The target is a bacterial peptidase A2 domain-containing protein.

Target sequence: MAASARRPDRRQPGPRAFPYDTHRSPPAPVLPVRLGPPRAEPATAVAALVDSGADVTVLPEGLPQALGLPQVGEVTVRGVAGTARVPVFAARVEAAGRRWIAEVVGVGGEALLGRDLLNHWVVTLDGPRRSLHLRAYGLAAAPDAGTMPY

Starting minibinder sequence: MADFDITIEGDEELMDIVFDGRPVYQRVLNLEARIGEHGTRPVDAVLVLVIDEDGNIIDERLFMPLEFSNSLSDDQKEDLKEKLKEIVEEIQ

The predicted pose of the binder on its target:
Amino acid sequence: MAASARRPDRRQPGPRAFPYDTHRSPPAPVLPVRLGPPRAEPATAVAALVDSGADVTVLPEGLPQALGLPQVGEVTVRGVAGTARVPVFAARVEAAGRRWIAEVVGVGGEALLGRDLLNHWVVTLDGPRRSLHLRAYGLAAAPDAGTMPY
Amino acid sequence: MADFDITIEGDEELMDIVFDGRPVYQRVLNLEARIGEHGTRPVDAVLVLVIDEDGNIIDERLFMPLEFSNSLSDDQKEDLKEKLKEIVEEIQ
């Protein structure tokens, strides 16, 4: 069977906006994320809290195993209750029109989108509007953006 | 090298990402690795290549199940590195 002849789309998706999760108090910037094994279409959806303090993307404990993600390593994590060694899993991740093969860990009770993925966007946390904005790096300033004093 | 083999089972390109401020894309190679001919089960692995606008491979990441990696002798680990190098060279 011939390999896929698909050519890559080199253009980045345009800016995207996502409402905060208002069921949290205070309201929090969350991003819908789809997850699955590296070799499969990502079918499981979670709402991941945008967390620039996280080095890696985190899933709820047990979810990587439930999704059948392969363990590819182990890492030491530090938390309020001390340190622990935890498995690292590989996942196919889709968010905001973009896909990656990424490493994730399963700890705690919620999904956190860490800097490993966040660093692929210019991220704006617009608290007063309760809006998360994601813009691809290198998107040219539009003519209507005006002159910036920076 | 009689008991160790790696074959390409799939070749997929993912969308653009940004790497060190440059637009690049991921090329994902689905690999099958096996040890021996007599009942050693194949192990699925993924090799991700990060490719710049000129077609150069600027990063490589191997996602191999840990149990399989831990089962390899030092000689087999070196053989794995050589086989992956050959795969990468054939793509360029």

All structures and binding changes described here are computed predictions rather than measurements.

## Mutant 1

Q: Is the E12N/D44S/F63D mutant a poorer binder than the baseline, the best design so far (here the starting one)?

A: Yes, it is predicted to be far poorer. In the baseline, E12 and D44 form salt bridges with the target's R92 and R39, while F63 rests against its V72, A90, I101 and E103. The mutant has no reliable pose. Losing both bridges and putting an acid on a mostly nonpolar patch could each contribute.

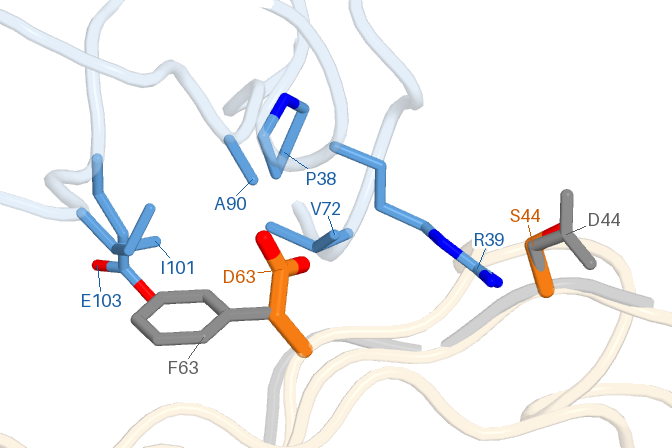
F63D and D44S, laid onto the earlier pose near target R39, V72, A90 and I101, with old side chains gray, new ones orange and target residues blue. Dashes in these pictures mark polar contacts in a single prediction; the text follows the consensus of the predictions, so the two can differ.

## Mutant 2

Q: Does binding survive E12K/E13S/L31M intact?

A: No, predicted binding weakens greatly. K12 cannot make a salt bridge with the target's like-charged R92, and S13 gives up contact with target P8. M31 keeps the backbone hydrogen bond to target R39, although the pose shifts. The charge reversal is a plausible cause.

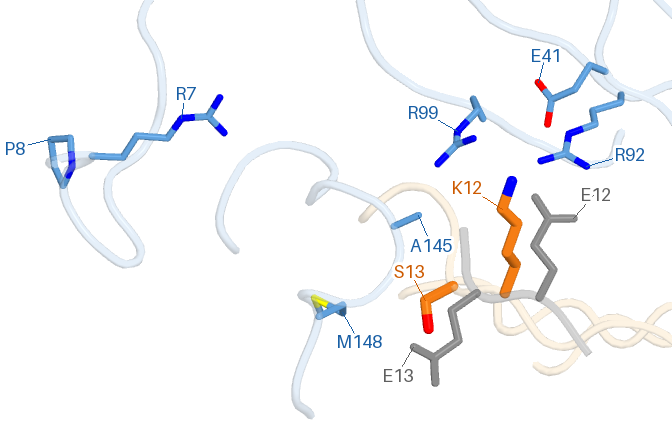
E13S and E12K near target P8, R92 and M148.

## Mutant 3

Q: Does V18Y/V46F/R61E compromise binding relative to the baseline?

A: Yes, severely in the model. Y18 trades a backbone hydrogen bond to target H120 for contacts with A136, Y137 and G138. F46 moves from target R39 to P38, A90 and I101, while binder F63 loses A90. E61 places an acid beside the target's E103, so repulsion may outweigh the new contacts.

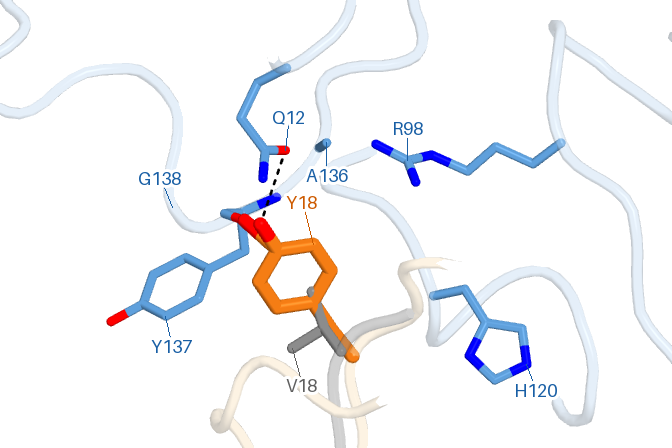
V18Y near target H120, A136, Y137 and G138.

## Mutant 4

Q: Does D11V/G21M/L66V improve binding, or is it a liability?

A: Neither; it is predicted to be neutral. Binder position 11 makes no lasting contact either way, and loop residue M21 now leans on target Y137. In the helix, V66 loses target G73 but retains V72 and the backbone hydrogen bond to Q71, which may make a shorter side chain tolerable.

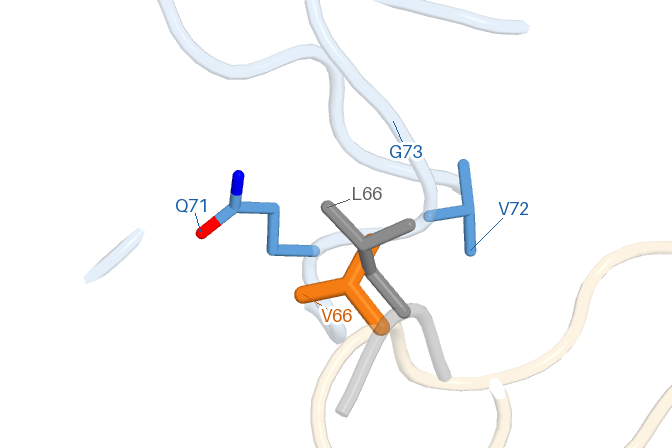
L66V beside target Q71, V72 and G73.

## Mutant 5

Q: Were the binder to carry D11E/L14G/D16P, how would it fare against the baseline?

A: It is expected to do worse. E11 still has no stable partner. Glycine removes the loop side chain that lay against target W100 and I101, and may loosen the loop. As the pose shifts, P16 leaves target R10 and R11 for L139 and a backbone hydrogen bond to R98.

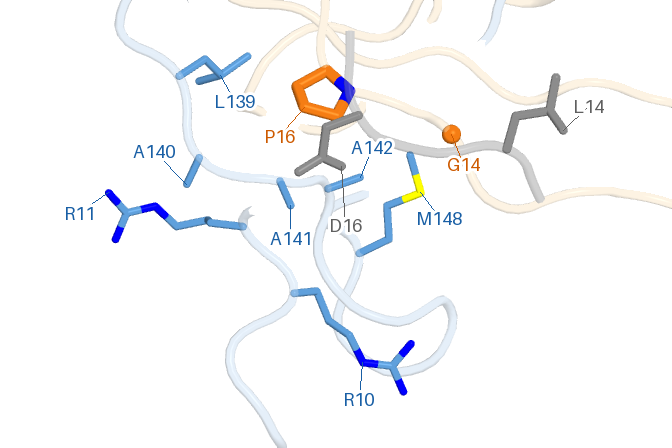
D16P and L14G near target R10, R11 and L139.

## Mutant 6

Q: Is the M15Y mutant a poorer binder than the baseline?

A: No, it is predicted to be equivalent. In the binder's loop, M15 touches target G97 and R98. Tyrosine reaches R98, R99, W100 and H120, hydrogen bonding to H120 and, backbone to backbone, to R99. Binder Y25 loses target R10, but the contacts do not clearly explain the lack of gain.

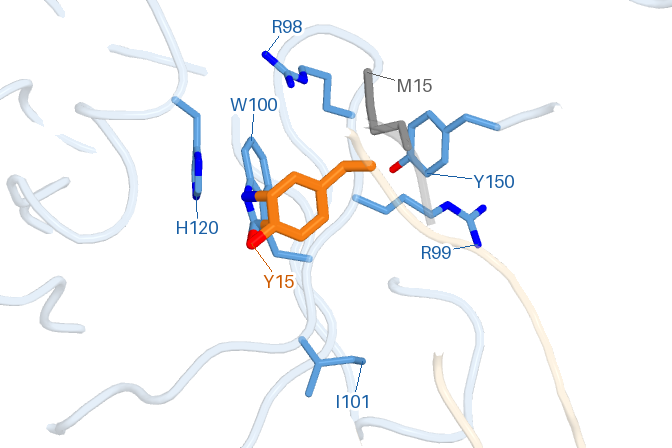
M15Y near target R98, R99, W100 and H120, with the old binder laid onto the new pose.

## Mutant 7

Q: Does binding survive E12D/D16E/F63V intact?

A: Yes, the model finds it about unchanged. D12 keeps the salt bridge to target R92, suggesting that either acid serves. In a shifted pose, E16 leaves target R10 and R11 to hydrogen bond with Q12 and R98. V63 only grazes the patch F63 covered, and binder L14 loses its contacts. New hydrogen bonds from binder Q26 and R61 to the target's backbone may compensate.

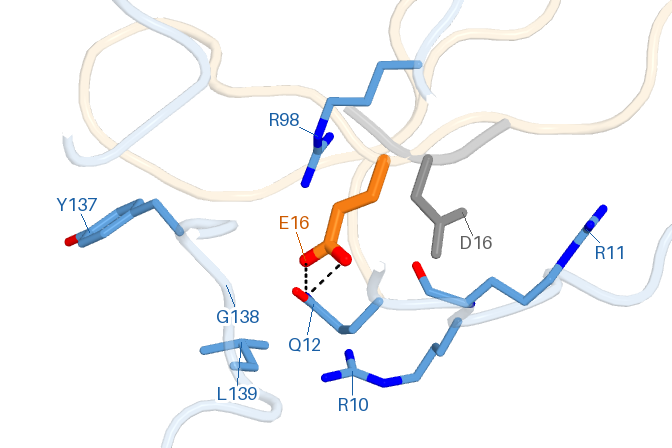
D16E near target R10, R11, Q12 and R98.

## Mutant 8

Q: Does L14M/I17V/L31K compromise binding relative to the baseline?

A: Yes, the predicted loss is large. M14 no longer holds target W100 and I101, while V17 settles against H120. K31 retains its backbone hydrogen bond but brings positive charge near the target's R39, which may be unfavorable. The pose shifts, and binder E13 replaces E12 as the partner of target R92.

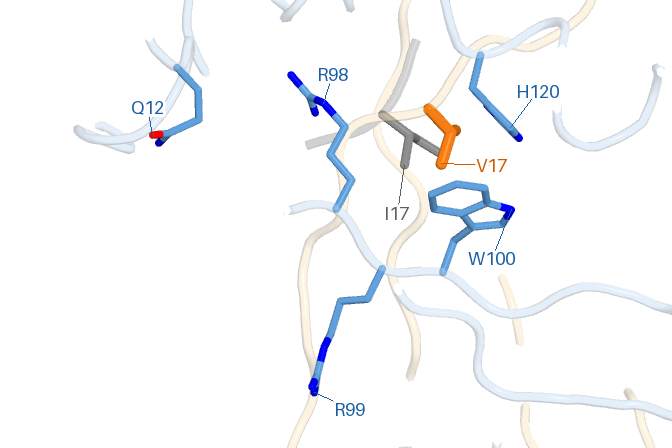
I17V near target W100 and H120.

## Mutant 9

Q: Does L31E/A45V/L66F improve binding, or is it a liability?

A: It is a major liability in the prediction. F66 keeps the leucine's contacts and adds target E74. However, E31 loses the backbone hydrogen bond to target R39, and binder positions 45 and 46 also part from that arginine as the pose shifts. Disruption around R39 may explain the drop.

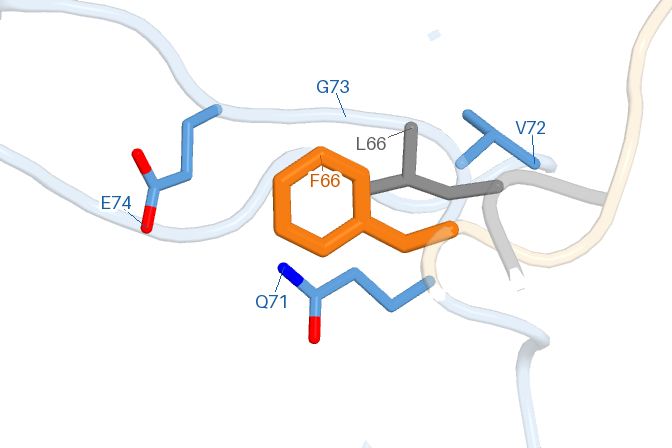
L66F beside target Q71, V72, G73 and E74.

## Mutant 10

Q: Were the binder to carry D16P/I58K/R61K, how would it fare against the baseline?

A: It is expected to do better, and it becomes the baseline. R61 only brushes target I101, whereas K61 forms a salt bridge with E103. Position 58 stays out of steady contact. The pose shifts, P16 again leaves target R10 and R11 for R98 and L139, and binder I17 and V18 meet H120.

The new charge pair may help, although no mutation is isolated. D16P also appears in mutant 5, so its companions evidently matter.

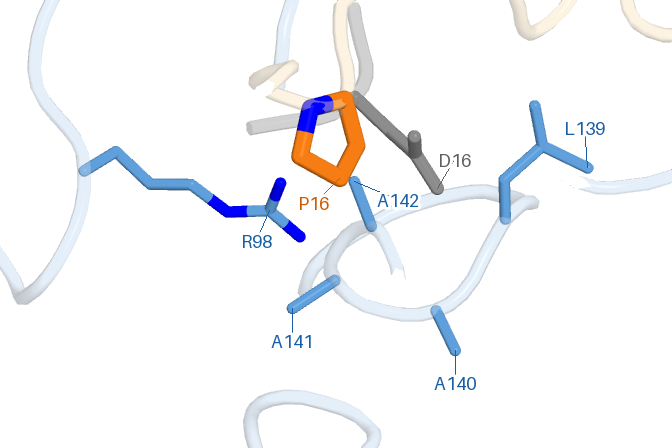
D16P near target R98 and L139, with the old binder laid onto the new pose.

## Mutant 11

Q: Is the M15S mutant a poorer binder than the new baseline?

A: No, it is predicted to be better, and S15 is carried forward. M15 now only rests against target R99. Serine lies along R98, R99 and W100 and makes two hydrogen bonds to R99's backbone. In the adjusted pose, binder E13 gains a salt bridge to target R10. A small polar side chain may let the loop sit closer to this strand.

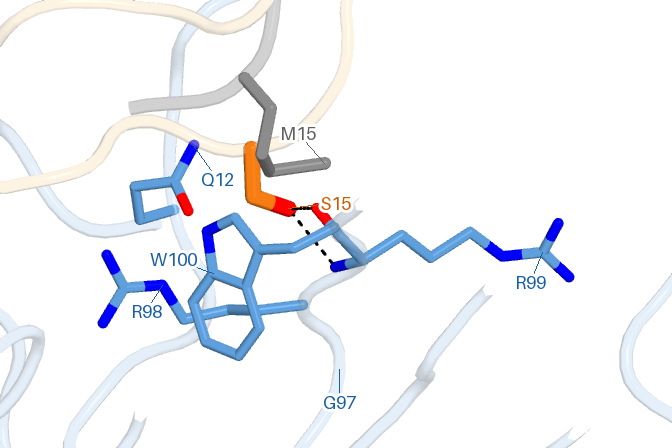
M15S beside target R98, R99 and W100.

## Mutant 12

Q: Does binding survive E32R/F63L/M64I intact?

A: Yes, predicted binding improves, and all three join the baseline. L63 still covers target V72, A90 and E103 but releases I101, which binder Q26 now touches. Position 64 remains at the fringe of target Q71 and V72. R32 sits near the target's like-charged R39, so the gain is not fully explained, though leucine may let its neighbors fit better.

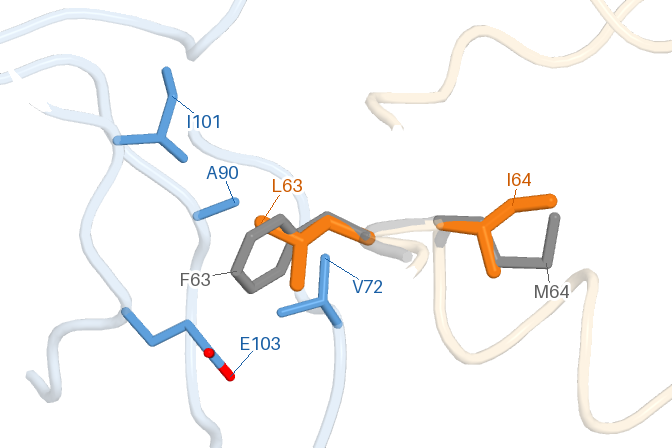
F63L and M64I near target V72, A90, I101 and E103.

## Mutant 13

Q: Does D44W compromise binding relative to the baseline?

A: Yes, drastically in the model. The tryptophan spreads from its strand over target P38, R39, P70, V72 and A90, but cannot replace the aspartate's salt bridge to R39. The pose shifts, and the bridges from binder E9 to target R39 and from E13 to R10 also break. Charge pairing here appears more valuable than a broad contact surface.

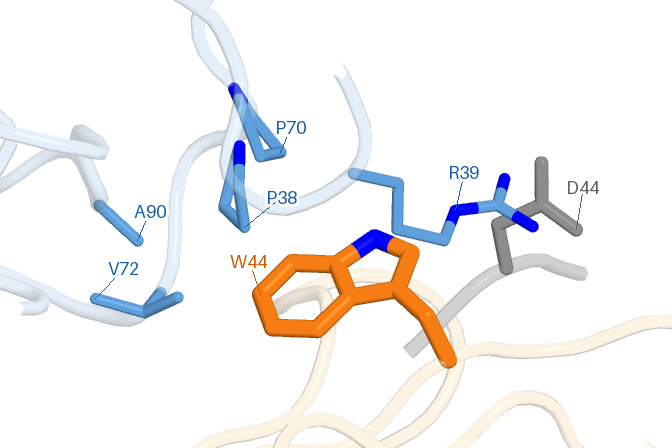
D44W near target P38, R39, P70, V72 and A90.

## Mutant 14

Q: Does E9D/V28I/V46A improve binding, or is it a liability?

A: It is predicted to be a serious liability. D9 preserves the salt bridge to target R39, and I28 keeps I101 while adding P38. Alanine at 46 loses both P38 and R39, perhaps leaving a gap. Binder P16 and Q26 also lose their hold on target W100.

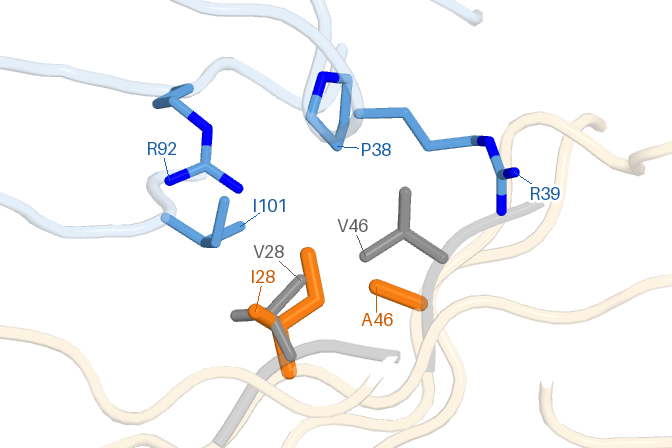
V28I and V46A near target P38, R39 and I101.

## Mutant 15

Q: Were the binder to carry V46Y, how would it fare against the baseline?

A: It is expected to be on par, so valine stays. Tyrosine touches the same target residues, P38 and R39, while binder L63 loses A90. The site seems to accept a ring without rewarding it.

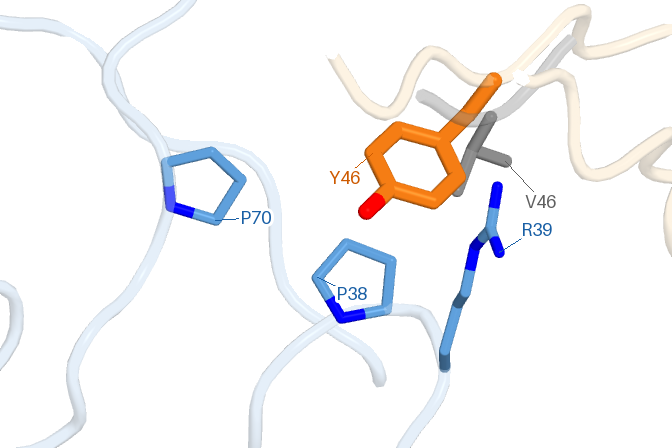
V46Y near target P38, R39 and P70.

## Mutant 16

Q: Is the P16N/L31K/A45L mutant a poorer binder than the baseline?

A: Yes, it is predicted to be much poorer. N16 exchanges target Q12 and W100 for hydrogen bonds to R98 and A140. K31 loses the backbone hydrogen bond to target R39, and L45 loses alanine's faint contact there. The pose shifts, breaking binder E12's salt bridge to target R92. Disturbance around R39 is again a possible cause.

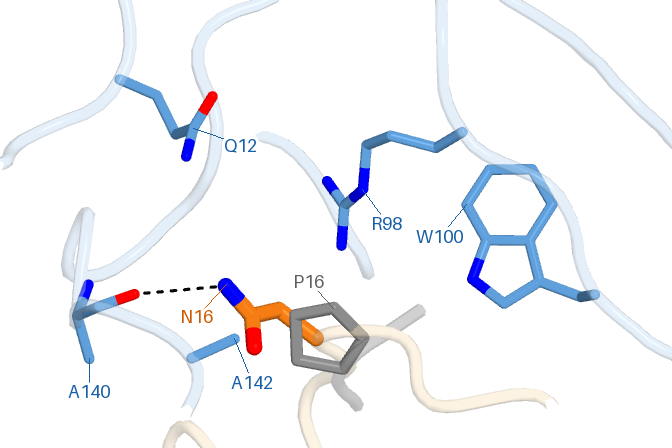
P16N near target Q12, R98, W100 and A140.

## What the target wants

The best design is mutant 12, carrying M15S, D16P, E32R, I58K, R61K, F63L and M64I. It is predicted to bind far better than the start, with a confidently modelled interface.

Final sequence: MADFDITIEGDEELSPIVFDGRPVYQRVLNLRARIGEHGTRPVDAVLVLVIDEDGNIKDEKLLIPLEFSNSLSDDQKEDLKEKLKEIVEEIQ

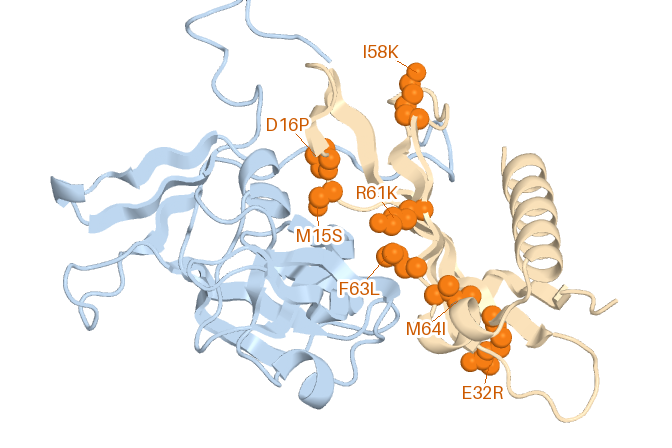
The whole final complex, with the target pale blue, the binder pale orange and side chains that differ from the start as orange spheres.

The predictions favor acids facing the target's arginines: binder E9 and D44 at R39, E12 at R92, and E13 at R10. Opposite the target's E103, they favor a positive residue such as K61.

Along the target's R98 to I101 strand, they favor a small hydrogen-bonding serine at binder position 15, flanked by L14 and P16, with I17 reaching H120. Moderate nonpolar side chains suit the rest: binder V28 and V48 on target I101, V46 on P38 and R39, and L63 on V72 and A90. Binder L31 and L66 supply backbone hydrogen bonds to target R39 and Q71.

The clearest change to avoid is trading D44's charge for bulk. With less certainty, because these mutations come in groups, the predictions also discourage removing the acid at 12, placing acids at 61 or 63, shrinking 46 to alanine, and replacing L14 or L31. Extra contacts from large aromatic side chains do not by themselves improve predicted binding.